# Antibody Fv variants against a putative chaperone

The binder, an antibody Fv, covered the N-terminal segment of a putative chaperone, one largely nonpolar face of the helix that follows, and the loop beyond it. No experiment lies behind this account: structures and outcomes alike were computed.

Target: MGVLQGLTAMYAITIYYDGTRNFQNIRPEYVEPVKKLAGEEYEDTTILNALNKKYITQQEFDETMAYKEAAAAQPQA

Starting Fv: VH: EVQLVQSGAEVKKPGASVKVSCKASGYTFATVFMHWVRQAPGQGLEWIGYILPGVEKATYRRKFQGRVTMTADTSTSTVYMELSSLRSEDTAVYYCARFDLDSPTSNLEYWGQGTLVTVSS VL: DVQVTQSPSSLSASVGDRVTITCRSSQSLVSPYGTIGLSWYLHKPGKAPQLLIYEASTRLSGVPDRFSGSGSGTDFTLTISSLQPEDFATYYCQQLQILPFTFGQGTKVEIK

Structure prediction before any mutation:
């Protein structure tokens, strides 16, 4: 179906903080929005902790960090 | 089968705190978001925030930031909402409501019965 | 914050009347994938709010088909095609597109 930004925030918590969901068992349309939100809004240590606890894979970690790097490159207005 | 049962009415003075409980049954408590919504007399519904109980990760609407704290006790399947520095404007019925991301509705479908909090001098 | 404004704030109607309530959002509630983050609730004093409609137009199971929702973008409508005695209540829209999940101010439907 579609993607709501508000639901994206809730999915991100269940994956990166709780580990009760993962990118294989959420609605597929939320996968990239969740990685983008986490990259833009979460601290490096939160994302790394999710990798270390195996809530996300190395590939998913790398993709999340790519979004963080892209967000950090944006000029501040 | 899903039931949310809230604690009883409270009367408080300005400046005090109140802690409202919401006991859940009929689903896997720790992994499903609980939201809080209030309604002051003669006013509309106002969204306060939510908590994911198993990790106690909460998000609050900015106007409540610093005054509201949501916690959970997974052993009793109970969420708590504490509101501090009470003012007369905080007089309201406070509702807990379950938001299940796995439901097709993905909405506030199941609600507690409400808890009246009265703040008066 | 996304503002959602309902119109009218109240109305008086008789059983059998057609009732229309509008909800206007300060920004689009349509996601990039076409999902509409707009819900409608019914609320009676002393009762918990009841979800009626989600995604602007989808009725929750058990909600009578006299309730219908429509709209997209910023303008949304709840219609009750033939008002029944149990429909006298206050109706709220809520947006779920972006945090915080704001409600409209409500529309009270009263007996004439």

Binder residues carry H: for the heavy chain or L: for the light chain, and unprefixed residues belong to the target. Numbering is sequential along each chain. Each step edited the template, meaning the best design up to that point.

## CDR-H1 and the helix face

Step 1 made H:p.Phe33Ile, replacing a ring that lay against Met10, Ile13 and Thr14. Predicted affinity fell sharply, and the edit was dropped. The variant could not be placed reliably on the target. A shorter, branched side chain probably could not span the neighbouring helical turns as the ring had.

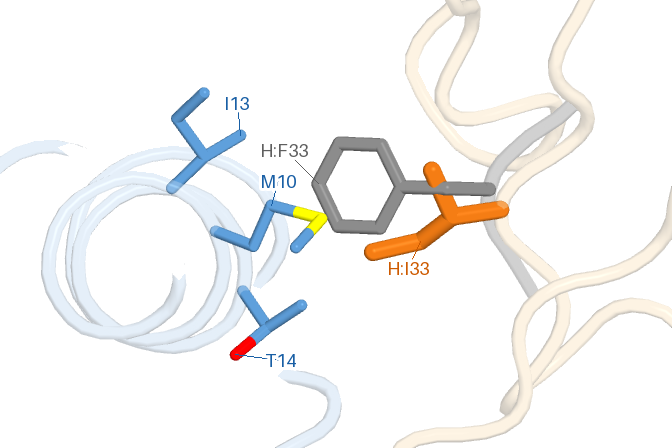
H:p.Phe33Ile, with the old side chain gray, the new one orange, and target residues Met10, Ile13 and Thr14 blue. Throughout, dashed lines are the polar contacts of just the one model drawn; the description keeps to bonds found in a majority of the models.

## The light chain and the N-terminal segment

Step 2 introduced L:p.Ser31Trp in CDR-L1, where serine had hydrogen-bonded to the Val3 backbone. Computed binding went up, and this variant became the template. The tryptophan rested against Gln5, and H:Leu101 gained contact with Arg21. Added packing may have outweighed the lost hydrogen bond.

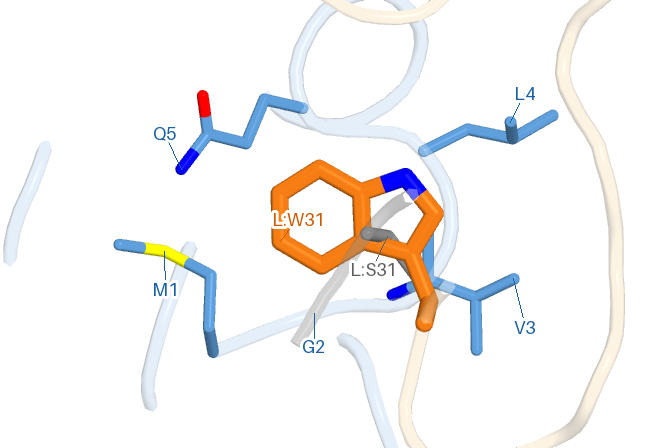
L:p.Ser31Trp beside target residues Met1 to Gln5.

Step 3 combined L:p.Pro32Gly + L:p.Gln97Tyr. The proline had no lasting target contact, while the glutamine, in CDR-L3, formed main-chain hydrogen bonds with the backbone of Gln5 and Gly6. The pair was superior by the score and was carried forward. Tyrosine kept those bonds, glycine stayed clear of the target, and H:Ser106 lost a hydrogen bond to Arg27. These contacts did not explain the gain, and neither edit could be credited alone.

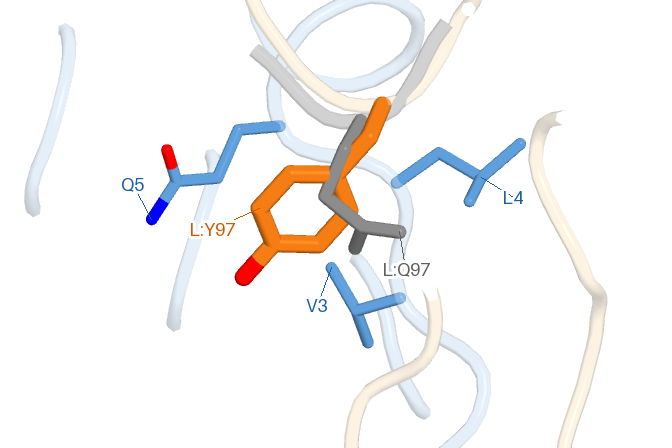
L:p.Gln97Tyr with target Val3, Leu4 and Gln5.

## CDR-H3, CDR-H1 and CDR-L1 from terminus to helix

In step 4, H:p.Phe99Leu + L:p.Thr35Gly replaced a CDR-H3 ring touching Leu7 and Met10 and a CDR-L1 threonine touching Leu4. The modelled interaction got much weaker, so the template stood. Leucine only grazed Met10, and glycine made no stable contact. Thinner cover over these nonpolar residues was the likely cost.

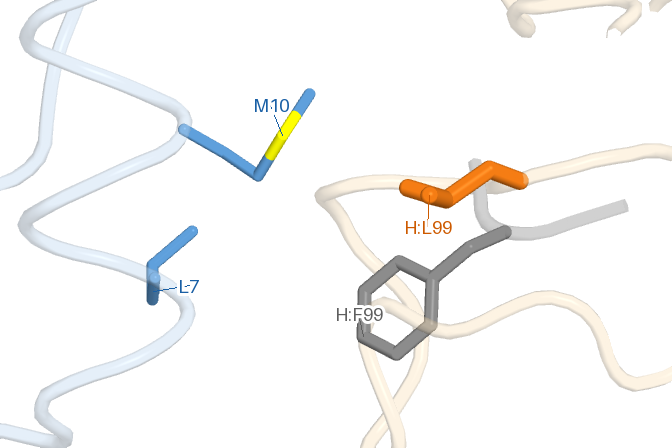
H:p.Phe99Leu beside target Leu7 and Met10.

Step 5 applied L:p.Tyr33Asn to a CDR-L1 residue that merely brushed Gly2. By the model, this variant was less likely to bind, and it was set aside. Asparagine brushed Gly2 too, so the contacts offered no explanation.

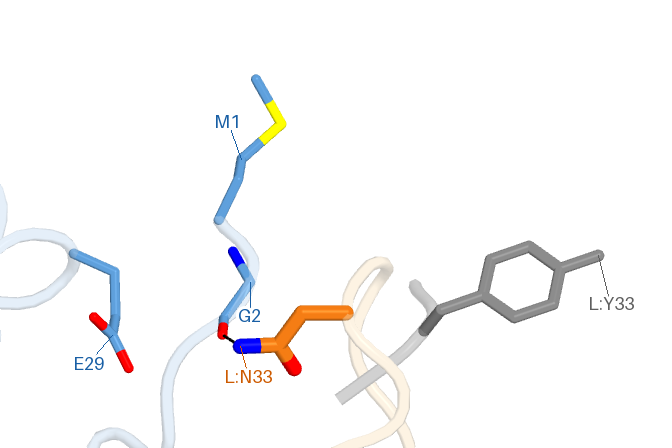
L:p.Tyr33Asn near target Met1, Gly2 and Glu29.

Step 6 paired H:p.Phe33Thr + H:p.Leu101Arg. The phenylalanine had covered Met10, Ile13 and Thr14, and the CDR-H3 leucine had met Met10, Tyr11 and Arg21. Computed binding went far down, and neither edit was kept. No dependable binding arrangement emerged. Losing the ring, placing a positive charge near Arg21, or both could have been responsible.

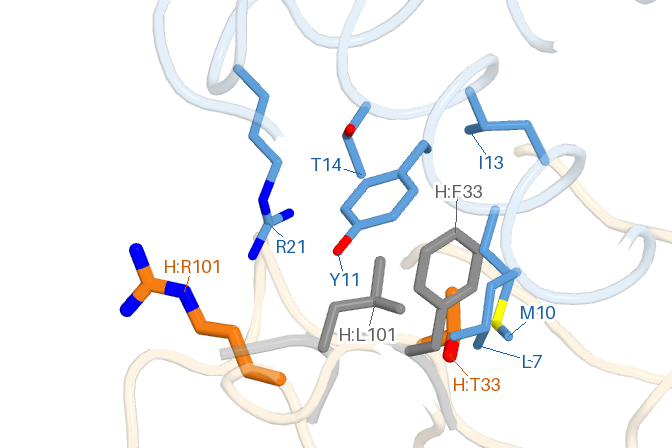
H:p.Phe33Thr + H:p.Leu101Arg laid onto the earlier design's pose, with target Leu7, Met10, Tyr11, Ile13, Thr14 and Arg21.

Step 7 made L:p.Trp31Ser + L:p.Tyr33Asn. In the template, the tryptophan now lay against Val3 and the tyrosine skimmed Gly2. Predicted affinity rose, making this the new template. Serine kept the Val3 contact, and asparagine lightly touched Gly2 and Glu29. Only the serine distinguished this variant from step 5, so it suited the edited loop better than tryptophan, reversing the order seen in step 2. The preference probably depended on neighbouring residues, though the contacts did not show how.

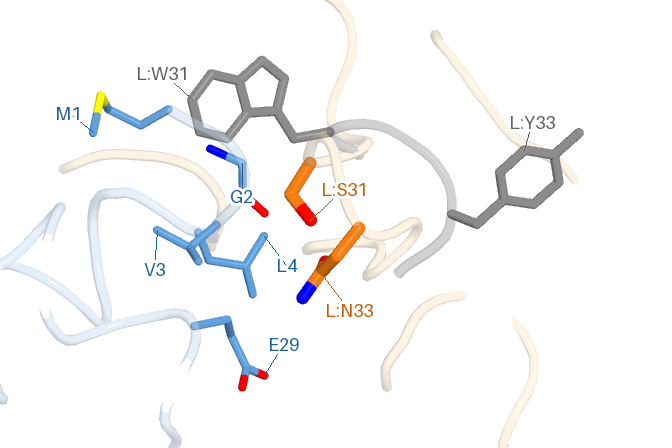
L:p.Trp31Ser + L:p.Tyr33Asn with target Met1 to Leu4 and Glu29.

## The far end of the helix and the Arg21 loop

Step 8 tested H:p.Phe33Leu + H:p.Val55Asn. The ring had spanned Met10, Ile13 and Thr14, while the CDR-H2 valine sat against Tyr17 and Asp18. The variant was inferior by the score and was discarded. Leucine reached only Met10. Asparagine retained both contacts and hydrogen-bonded to the Tyr17 backbone, the H:Thr31 backbone bonded to Arg21, and H:Tyr50 reached Ile13. These additions apparently did not repay the loss of the ring, although a cost from asparagine was also possible.

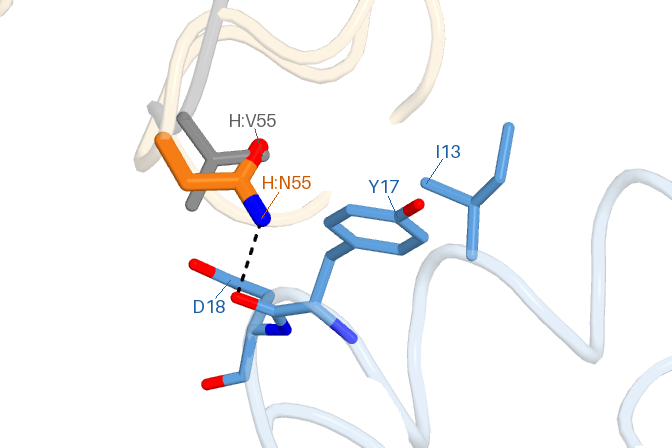
H:p.Val55Asn beside target Ile13, Tyr17 and Asp18.

Step 9 brought together H:p.Asp102Trp + L:p.Asn33His. The CDR-H3 aspartate had formed a salt bridge with Arg21, and the asparagine had faint contacts with Gly2 and Glu29. The modelled interaction got weaker, leaving the template unchanged. Tryptophan lay across Tyr11, Thr14 and Arg21, while H:Leu101 lost touch with Arg21. Histidine bonded to the Gly2 backbone and leaned on Glu29. The charge pair may have been worth more than the broader contact.

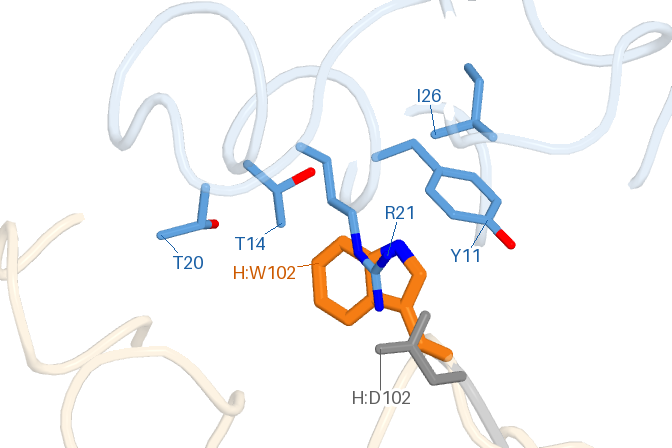
H:p.Asp102Trp among target Tyr11, Thr14, Thr20, Arg21 and Ile26.

In step 10, H:p.Asp102Trp + L:p.Tyr97His replaced the same salt-bridging aspartate and a tyrosine that by now touched Leu4 besides bonding to Gln5 and Gly6. Predicted affinity fell steeply, and the pair was rejected. Tryptophan contacted only Arg21, and H:Leu101 traded Arg21 for Leu7. Histidine preserved the backbone bonds but not the Leu4 contact, a loss that plausibly compounded that of the salt bridge.

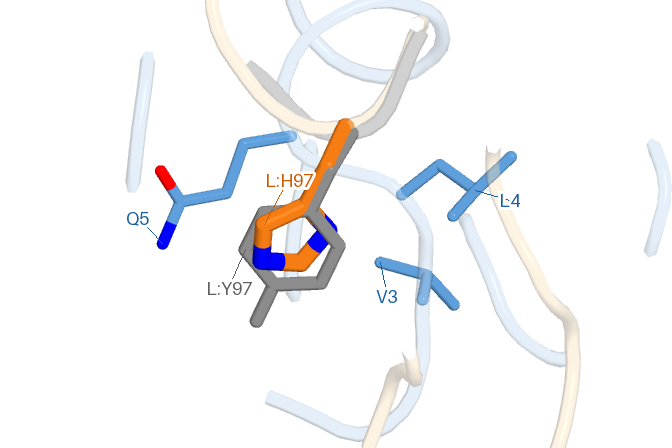
L:p.Tyr97His with target Val3, Leu4 and Gln5.

Step 11 made H:p.His35Lys + H:p.Val55Asn. The CDR-H1 histidine had just reached Met10, and the valine had adjoined Tyr17 and Asp18. The model rated this variant far less likely to bind, so it went no further. Lysine found no steady partner, and asparagine touched only Asp18. A charge beside the nonpolar Met10 patch may have been costly, but neither edit was tested alone.

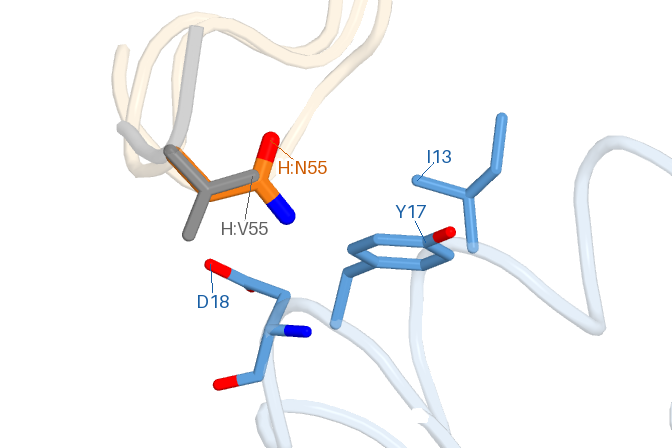
H:p.Val55Asn near target Ile13, Tyr17 and Asp18.

## CDR-L3, CDR-L1 and CDR-H3 around the first helical turns

Step 12 introduced L:p.Leu96Ile at a CDR-L3 position in marginal contact with Leu4. Computed binding held about level, and the template was retained. Isoleucine grazed Leu4 and Gly6, H:Leu101 reached Leu7, and L:Asn33 bonded to the Gly2 backbone. A conservative swap at so light a contact probably mattered little.

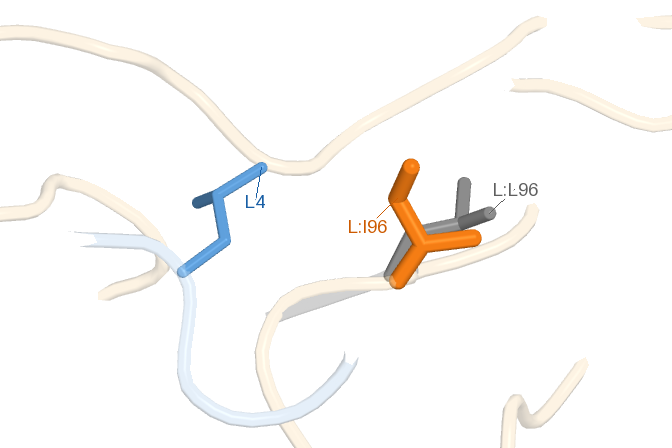
L:p.Leu96Ile beside target Leu4.

Step 13 combined H:p.Phe99Leu + L:p.Ile98Ser, where the ring had covered Leu7 and Met10 and the isoleucine had met Gln5. Predicted affinity was essentially unchanged, and the edits were not adopted. Leucine held Met10 and serine held Gln5. New contacts joined H:His35 to Met10, H:Tyr50 to Ile13 and L:Leu99 to Gly6, perhaps compensating for the smaller side chains. This cast suspicion on L:p.Thr35Gly in step 4, although the templates and partner edits differed.

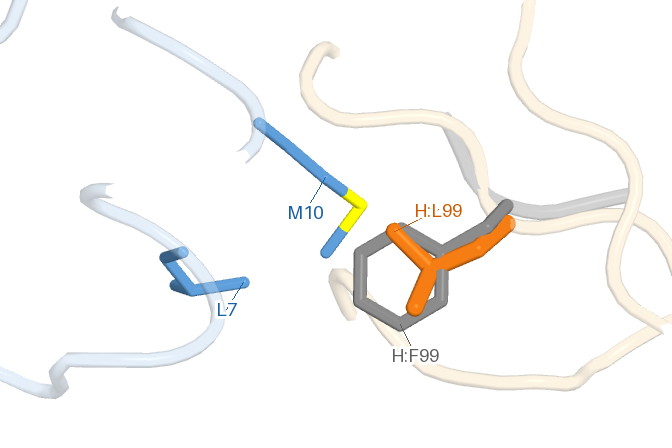
H:p.Phe99Leu with target Leu7 and Met10.

Step 14 applied L:p.Ser31Asp to the serine resting on Val3. The variant was about equal by the score, so the template stayed. Aspartate touched Gly2 instead, and L:Tyr97 lost its Leu4 contact. This edge seemed to accept either small polar residue, and the tyrosine's contact with Leu4 did not appear essential in itself.

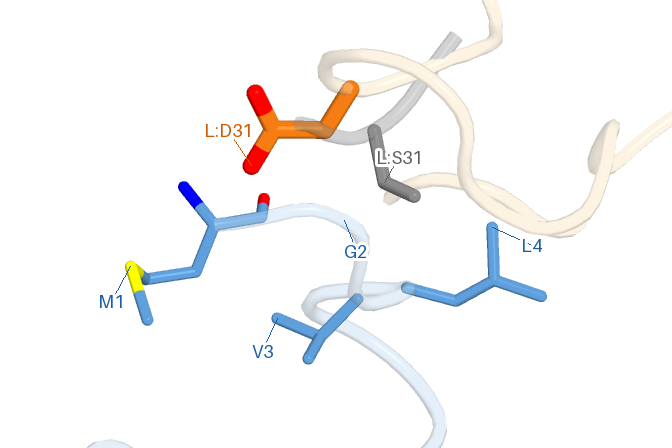
L:p.Ser31Asp beside target Met1 to Leu4.

Step 15 made H:p.Phe99Asn + H:p.Leu101Tyr. The phenylalanine had lain against Leu7 and Met10, and the leucine against Met10, Tyr11 and Arg21. The modelled interaction became far weaker, and both edits were dropped. Asparagine touched Met10, as H:Ser106 now did, while tyrosine engaged only Arg21, through packing and a hydrogen bond. The new bond probably could not offset the nonpolar contact lost along the helix.

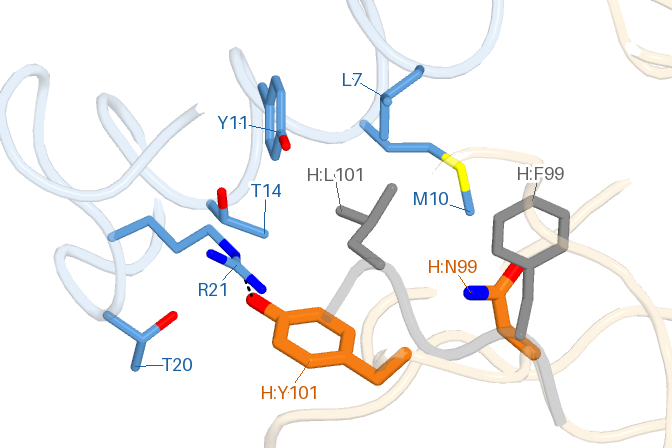
H:p.Phe99Asn + H:p.Leu101Tyr with target Leu7, Met10, Tyr11, Thr14, Thr20 and Arg21.

## The whole interface

The best design overall came from step 7. It differed from the start by L:p.Pro32Gly + L:p.Tyr33Asn + L:p.Gln97Tyr, had much higher predicted affinity, and formed a confidently modelled interface.

Final Fv: VH: EVQLVQSGAEVKKPGASVKVSCKASGYTFATVFMHWVRQAPGQGLEWIGYILPGVEKATYRRKFQGRVTMTADTSTSTVYMELSSLRSEDTAVYYCARFDLDSPTSNLEYWGQGTLVTVSS VL: DVQVTQSPSSLSASVGDRVTITCRSSQSLVSGNGTIGLSWYLHKPGKAPQLLIYEASTRLSGVPDRFSGSGSGTDFTLTISSLQPEDFATYYCQQLYILPFTFGQGTKVEIK

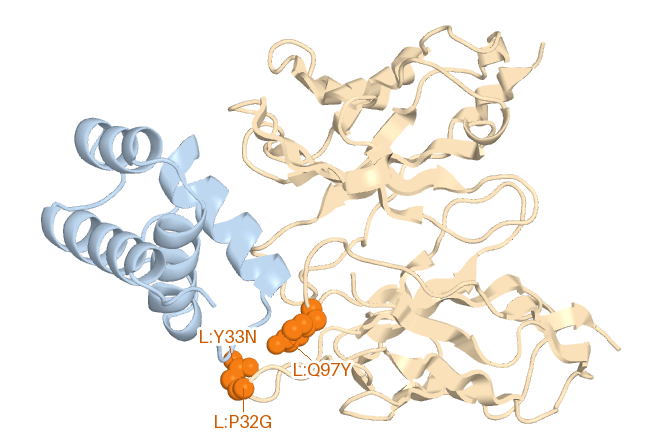
The final complex, with the target pale blue, the binder pale orange, and side chains that differ from the start as orange spheres.

On the helix, the predictions favored nonpolar cover: an aromatic H:Phe33 over Met10, Ile13 and Thr14, with hydrophobic H:Phe99 and H:Leu101 over Leu7, Met10 and Tyr11. Leucine could replace H:Phe99 in one pairing. H:Tyr50, H:Leu52, H:Val55 and H:Lys57 extended the cover toward Tyr17 and Asp18, and acidic H:Asp102 paired with Arg21.

At the N-terminal segment, they favored L:Thr35 against Leu4 and L:Tyr97 bonded through its backbone to Gln5 and Gly6, with a small polar residue at L:31 once L:Gly32 and L:Asn33 were present. They disfavored variants that shrank H:Phe33, put positive charge near Met10, or traded the salt bridge or helix packing for bulk or extra hydrogen bonds, though most of that evidence came from paired edits.